The starting design is a nanobody modelled against a bacterial ABATE domain-containing protein, and it lies across a largely helical face of that target.

Target sequence: MNRTAKPPGGTLLVAPRRDLCLDFANTVSYRGGDPQESLHDFGELVRWCAANALLTADGCERALRWSDQHPEQAAAVFADAIAIREASYRIFFAIAARRVAEPRAVAVVNRALAAAPARRLLVRGNKGFGWQIDRDGFSAPALLAPVLWSAGDLMVSPDTIRLRHCSNQLCLWLFLDDSKNGSRRWCSMQACGNRAKAHRHYLRTRTA

Starting nanobody: EVQLVESGGGLVQAGGSLRLSCVASGIILDGYPIAWYRQPPGNERDWVATIYNKLKIYADSVKGRFTVSRDNAKNTLYLQMNSLEPEDTATYYCWDYDDAIWGQGTLVTVSS

A model of the two together, with the target as the first chain:
Amino acid sequence: MNRTAKPPGGTLLVAPRRDLCLDFANTVSYRGGDPQESLHDFGELVRWCAANALLTADGCERALRWSDQHPEQAAAVFADAIAIREASYRIFFAIAARRVAEPRAVAVVNRALAAAPARRLLVRGNKGFGWQIDRDGFSAPALLAPVLWSAGDLMVSPDTIRLRHCSNQLCLWLFLDDSKNGSRRWCSMQACGNRAKAHRHYLRTRTA
Amino acid sequence: EVQLVESGGGLVQAGGSLRLSCVASGIILDGYPIAWYRQPPGNERDWVATIYNKLKIYADSVKGRFTVSRDNAKNTLYLQMNSLEPEDTATYYCWDYDDAIWGQGTLVTVSS
């Protein structure tokens, strides 16, 4: 067995989806109404990362053990990740609304990118080439590097023309419009299209 | 201009309580994550607590003793510190993640 020191955060080979950054931003739902948080601590963040292939199962277990041994640092990392998510959402919401993204939100993403592992090593795996990440620890930029790369790739892409927010004012979910005519206006007709119709009916039956 | 102004520091005996305030101008605190940090004499700044909407996150060393809260009408962040210990002696800062801006700090000294 090779006993050379391995990075505490592990080694990962990734090829992130372009819309991965939107999935992270959407870990809060109903942002226009009563927002529902999906990530409540470092452990839930790490499990979300594993579910999205940002950590292997072993990497997830290492992160959880690390958090048990370093609970103060893990909580600080989780707080940093929330800040990155919120800046990302504001950028994408502005783009979806056809407005200029706030420079200060872009600055948050840029600082996180600068602190993240670099995207510089291509490795051939069984499913083709991917980017190799070696993580020295479990900082928010280290955990979220593929999310940050996804954000940058989306922001410079012509696909921003397809970036929308749900037309339900209580929802405001971010998505890439995959319709042929660019006509998709809700994240889901069953969930939000129907809620928008019900809400307008409610308002029409009241004076206030 | 974005400004964060901390106040409420002072000298307090161990076991005592103190409430710090951070008044923000040039930004709105509601709906944004914002944090308290502290810098013990001769040491680096340590994270203390972060608030975002209903989410309140604390360093283990202060959990159960400190409470972060926000008054949106006054655009003010608070840190209620109870059961203070000499190890809590530090300059306390609020931190705005978006603008990467520190306040000037407020000194808390906890005597034995």

Numbering is sequential along each chain, without an antibody scheme. The binder's CDR2 and nearby framework cover target residues from P71 to E86 and reach a loop around target D34. CDR1 touches target A83 and R90, while CDR3 faces the target's R90, R104 and R111. All structures here are predictions, and every statement about binding rests on their computed interfaces, not on measurement. Each mutant is built on and compared with the template, the best design up to that point.

The first mutant, D98R, replaces a CDR3 aspartate that forms a salt bridge with target R90, lies near E102, touches V108 and hydrogen bonds to R111 through its backbone. It is predicted to bind far more weakly, and no reliable pose emerges. The likely cause is a long, positive side chain entering a patch already rich in arginine.

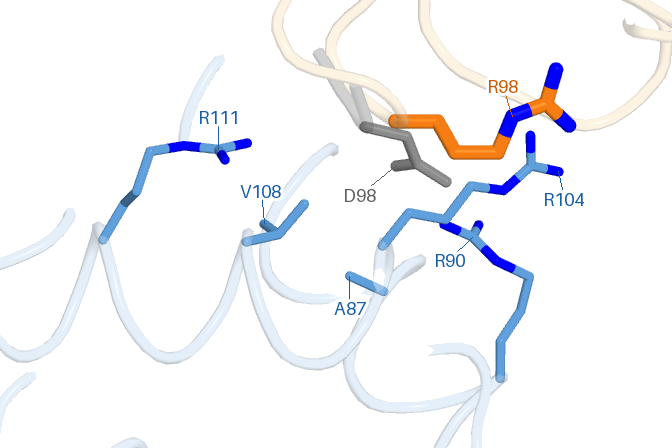
D98R laid onto the template's pose near target R90, R104, V108 and R111, with the old side chain in gray, the new one in orange and target residues in blue. Here and below, any dashes link polar atoms that lie close in one sampled model; only those that persist from model to model count as bonds in the text.

D99E lengthens the neighboring aspartate, which rests against target R104 in a salt bridge. Predicted binding is about the same. Glutamate keeps both interactions, suggesting that the flexible arginine accommodates either length. The template is unchanged.

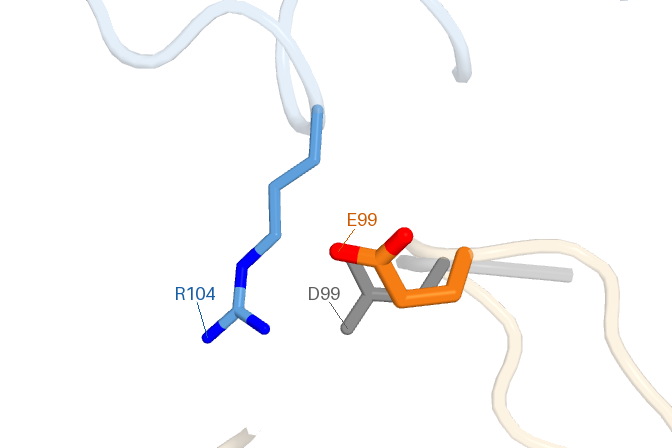
D99E beside target R104.

I34M/A59R alters a CDR1 residue with no steady target contact and a CDR2 alanine that touches target E72. This mutant is predicted to bind more tightly and becomes the template. Binder M34 still has no steady contact, whereas R59 adds a salt bridge to E72. Elsewhere, binder Y32 gains a hydrogen bond to target E102, and binder D96 pairs with target R104. The bridge to E72 is a plausible source of the gain, although neither substitution is tested alone.

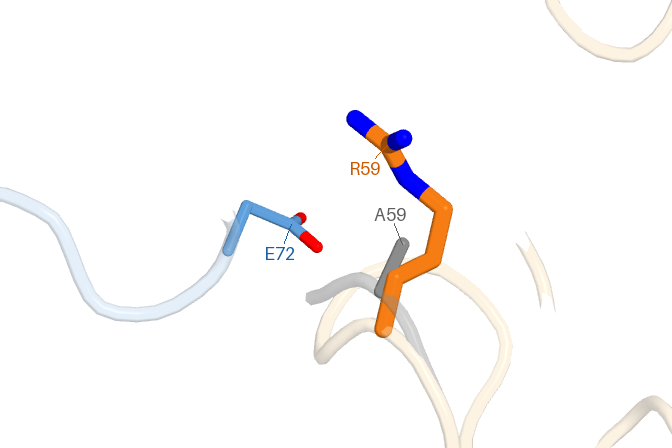
A59R beside target E72.

D99E is applied to this new template, where the aspartate still pairs with target R104. Again the predicted affinity hardly moves. E99 keeps the bridge and lies against the arginine, while binder D96 loses its own bridge to it, so the changes may offset each other. The substitution is not retained.

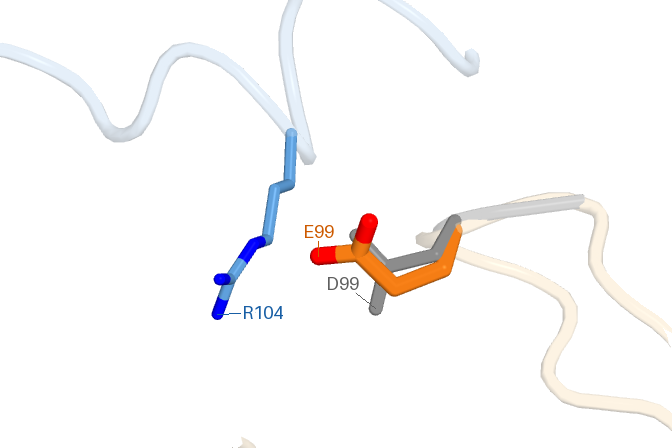
D99E and target R104 in the I34M/A59R background.

I57D/D99G replaces a CDR2 isoleucine touching target F78 and A79, together with the acid paired with target R104. The pair is predicted to bind far more weakly, with no dependable pose. Charge placed against a nonpolar surface and the loss of a salt bridge could each contribute.

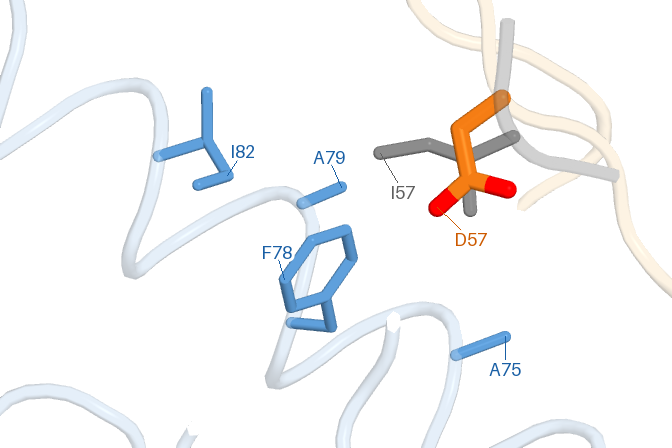
I57D among target A75, F78, A79 and I82.

Y52K/Y97M exchanges two tyrosines: Y52 touches and hydrogen bonds to target E86, and Y97 covers target A83 while its backbone bonds to R111. Much weaker binding is predicted, and the complex cannot be placed with confidence. Flexible chains may cover the helix less well than rings do, but the two effects cannot be separated.

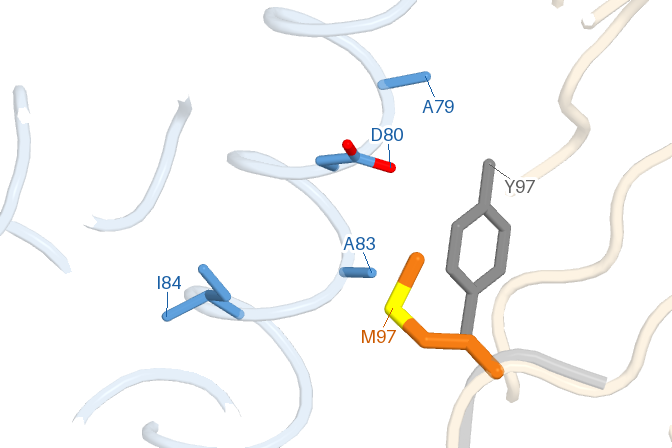
Y97M laid onto the template's pose near target A79, D80, A83 and I84.

T50L enlarges a CDR2 threonine that sits against target A79. The mutant is predicted to bind more weakly. Leucine still touches A79, but binder I57 no longer does, which suggests that the extra bulk crowds a neighbor.

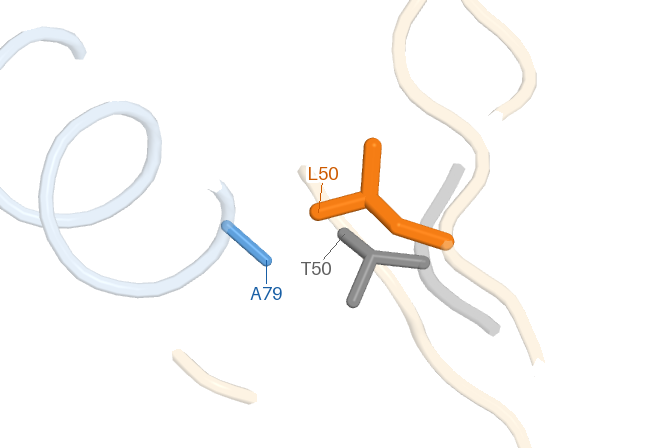
T50L beside target A79.

R59D/A100G reverses the charge paired with target E72 and removes a CDR3 methyl group touching target R111. Predicted binding falls sharply, leaving no credible pose. Repulsion between binder D59 and target E72 is a likely factor, though glycine may also loosen CDR3.

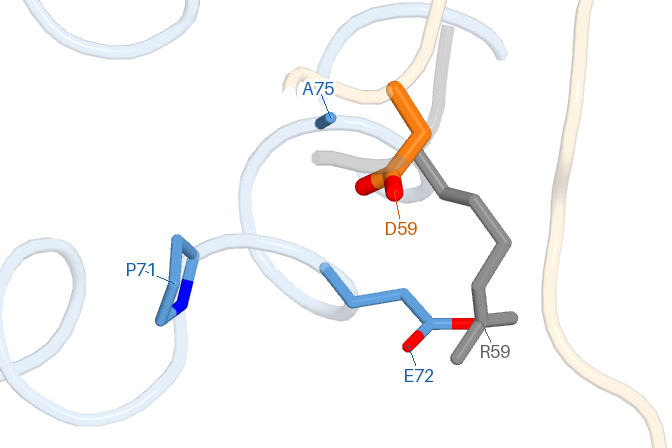
R59D near target P71, E72 and A75.

P33V replaces a CDR1 proline that contacts target A83. It is predicted to bind far more tightly and is carried forward. Valine touches I82 and E86 as well as A83, while binder L55 regains contact with target H40 and F78, and binder I57 with target A75. The small branched side chain probably fits the helix better, and removing proline may let the adjacent backbone settle.

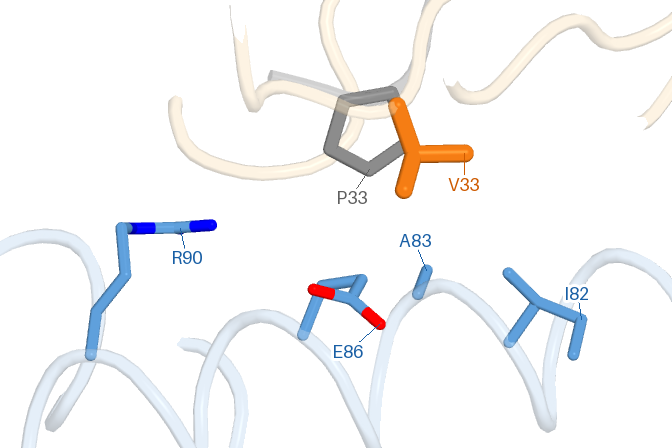
P33V among target I82, A83, E86 and R90.

T50L is next made alongside V33, with the threonine still against target A79. Once more the prediction is for weaker binding. Leucine now reaches target I82, but binder V33 loses that contact, Y52 trades its hydrogen bond from target E86 to E37, and K54 loses its salt bridge to target D34. In both backgrounds, leucine appears to gain room at its neighbors' expense.

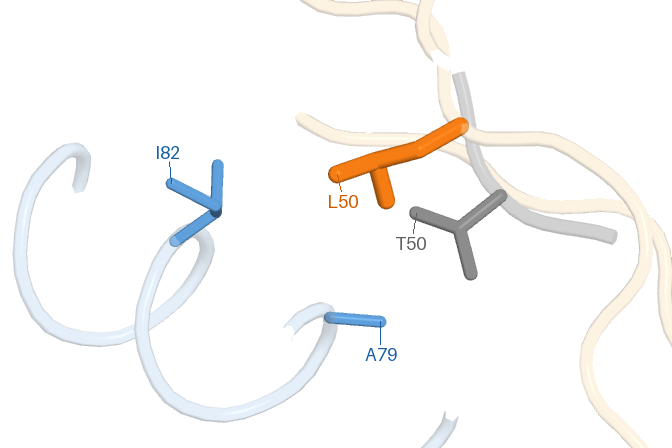
T50L beside target A79 and I82.

Y32S removes a CDR1 ring that lies against target R90 and hydrogen bonds to E102. This mutant is predicted to bind about as tightly as the template. Serine makes no steady target contact, so the tyrosine's interactions apparently contribute little overall. The template keeps Y32.

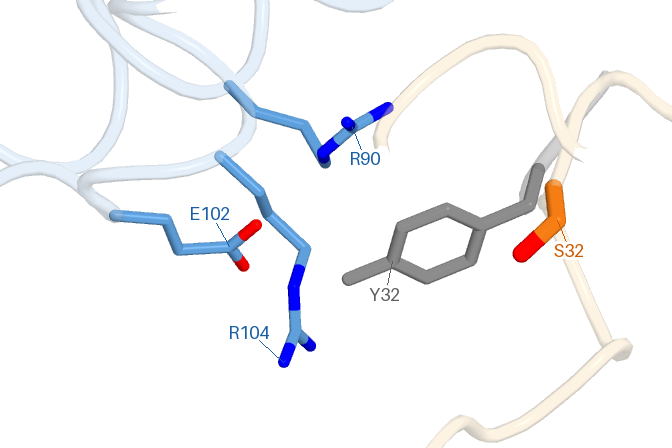
Y32S near target R90, E102 and R104.

L55W/D99E changes a CDR2 leucine touching target H40, F78 and I82, and the aspartate bridged to target R104. Tighter binding is predicted, and both substitutions enter the template. Tryptophan lies against a different surface, the target loop residues V28, P35, Q36 and E37. Binder Y52 shifts its hydrogen bond from target E86 to E37, and binder K54 bonds to the backbone of target P35. E99 keeps its bridge. Because D99E alone made little difference in earlier templates, the broad indole ring against the loop is the likelier source of the gain.

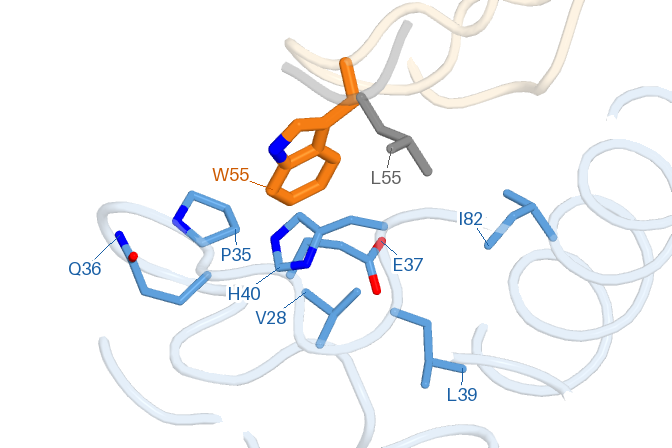
L55W with target V28, P35, Q36, E37, L39, H40 and I82.

N53Y/A100D replaces a CDR2 asparagine that only grazes target P35 and the alanine against target R111. The mutant is predicted to bind far more weakly. Y53 touches P35 and hydrogen bonds to target R31, and D100 forms a salt bridge with R111, but the backbone bond from binder D98 to R111 disappears. The new contacts may come at the cost of CDR3's seating.

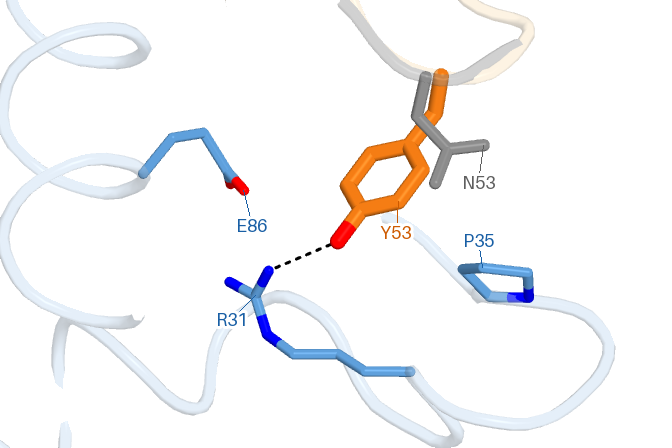
N53Y near target R31, P35 and E86.

N53Y/D96Y combines the same CDR2 substitution with replacement of a CDR3 aspartate at the fringe of target R104. Here too, predicted affinity drops steeply. Y53 again bonds to target R31, and Y96 lies against R104, which binder Y32 no longer touches. The D98 backbone bond to target R111 is also lost again. Suspicion falls on the shared N53Y, although it is never isolated.

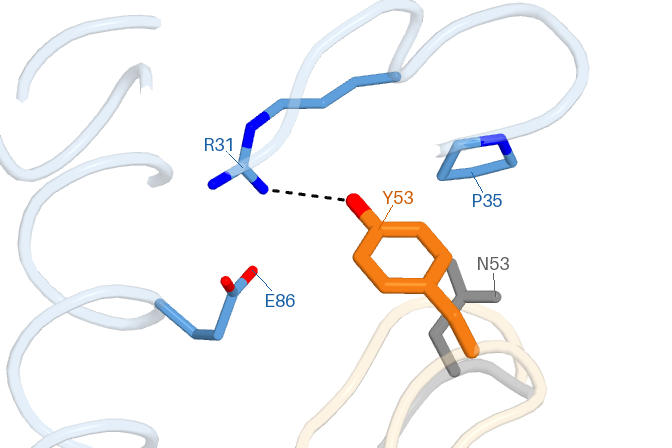
N53Y from the N53Y/D96Y mutant, near target R31, P35 and E86.

R59H/A100E alters the arginine paired with target E72 and the alanine touching target R111. The result is much weaker predicted binding. Histidine stays in contact with E72 but forms no salt bridge, while E100 gains one with R111. The new pair evidently does not compensate, and either the missing charge at position 59 or the larger acid at 100 could be responsible.

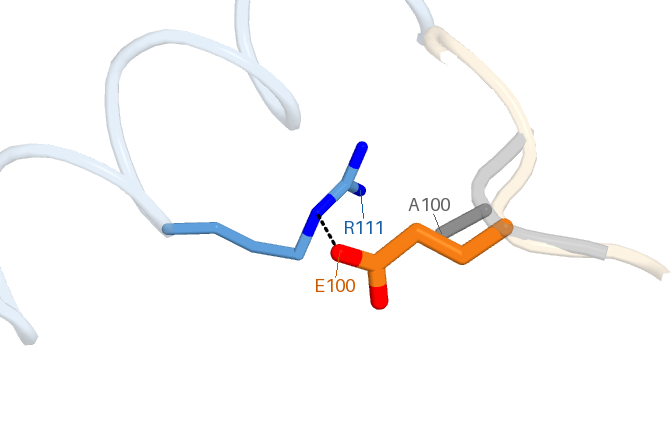
A100E beside target R111.

Y52V/D98Q replaces the tyrosine that touches target I82 and bonds to E37, and neutralizes the aspartate bridged to target R90. This pair is predicted to bind far more weakly. Valine touches I82 and E86 but loses the E37 bond, and binder K54 and W55 lose some of their contact with the target loop. Q98 keeps its contacts with target R104, V108 and R111, without the salt bridge. A loosened CDR2 or the lost charge could explain the decline.

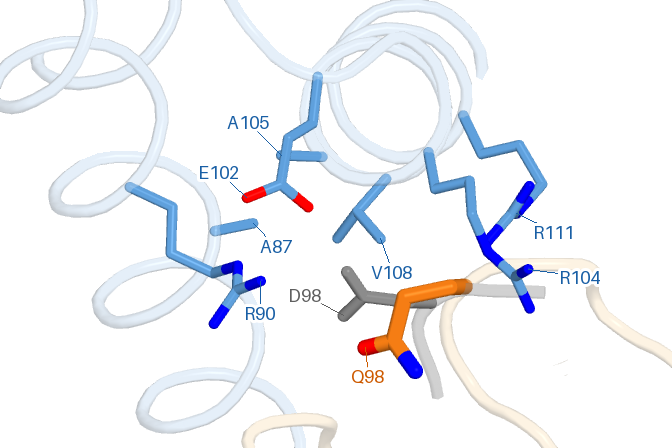
D98Q among target A87, R90, E102, R104, A105, V108 and R111.

D98G removes the side chain that pairs with target R90, touches R104 and V108, and sits near the like-charged E102. Predicted binding is essentially unchanged, and the template stands. Glycine retains the backbone bond to target R111. Binder E99 loses its bridge to target R104, but CDR1 gains hydrogen bonds from G31 and Y32 to target R90 and from I28 to target R104. These bonds, and relief from repulsion by E102, may offset the losses. The R90 bridge thus looks dispensable, which points toward Y52V in the preceding mutant.

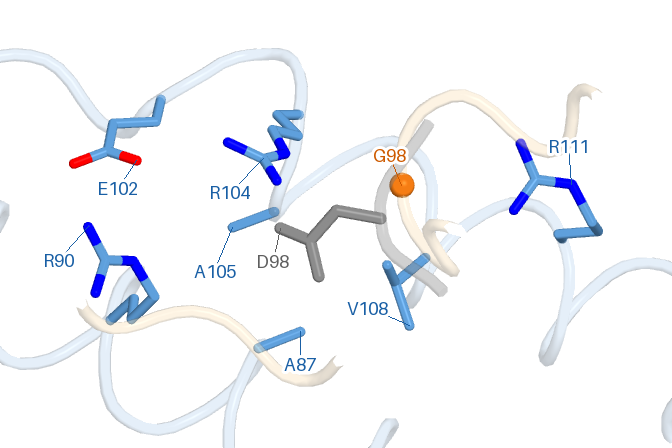
D98G among target A87, R90, E102, R104, A105, V108 and R111.

N53D/Y97F adds a charge at the position skimming target P35 and removes the hydroxyl from the ring covering target A83. The mutant is predicted to bind far more weakly. D53 remains peripheral, and F97 keeps the A83 contact and the backbone bond to R111 while also reaching V108. Binder T50 loses contact with target A79, but these modest changes do not explain so large a decline.

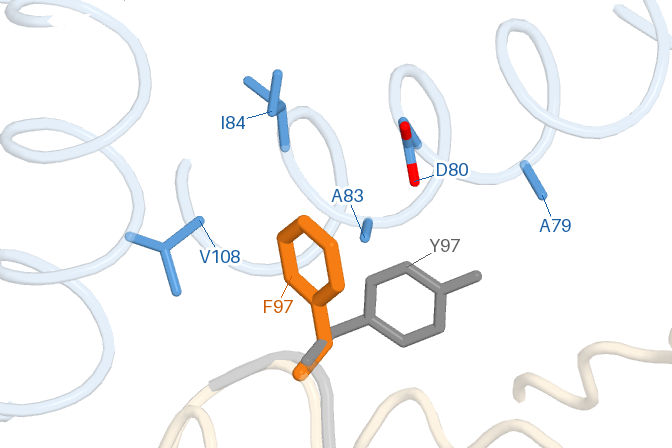
Y97F near target A79, D80, A83, I84 and V108.

The best design overall is P33V/I34M/L55W/A59R/D99E. It has a confidently modelled interface and is predicted to bind far more tightly than the starting nanobody.

Final sequence: EVQLVESGGGLVQAGGSLRLSCVASGIILDGYVMAWYRQPPGNERDWVATIYNKWKIYRDSVKGRFTVSRDNAKNTLYLQMNSLEPEDTATYYCWDYDEAIWGQGTLVTVSS

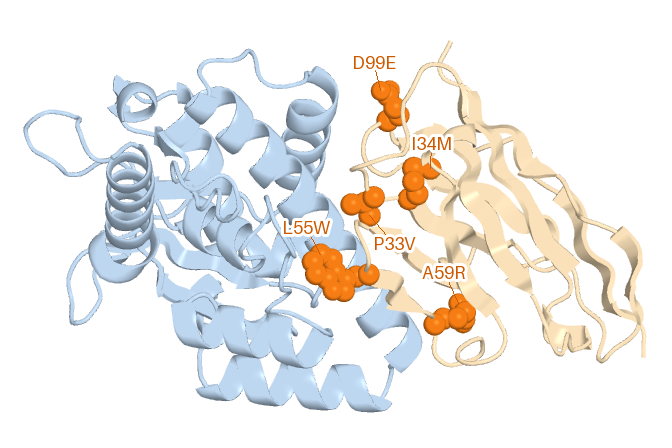
The final complex, with the target in pale blue, the binder in pale orange and the side chains that differ from the start as orange spheres.

For this target, the predictions favor closely fitted side chains over the alanine-rich helix from A75 to E86. Binder position 33 prefers valine to proline, giving the clearest single gain, and position 50 prefers threonine to the bulkier leucine. Nonpolar I57 and the tyrosines at 52 and 97 are best kept, although they were changed only in double mutants. At the margins, the predictions favor a large aromatic residue at binder position 55 against the target loop around P35, and arginine at 59 opposite target E72.

Against the target's arginines, binder position 99 accepts either acid, and 98 tolerates aspartate or glycine, with its backbone bonded to R111. The ring at binder position 32 appears optional. The changes to avoid are arginine at 98 and, less certainly, an acid at 57, loss of the positive charge at 59, and replacement of N53 or A100. Added salt bridges and hydrogen bonds do not by themselves ensure tighter predicted binding, particularly when existing contacts are displaced.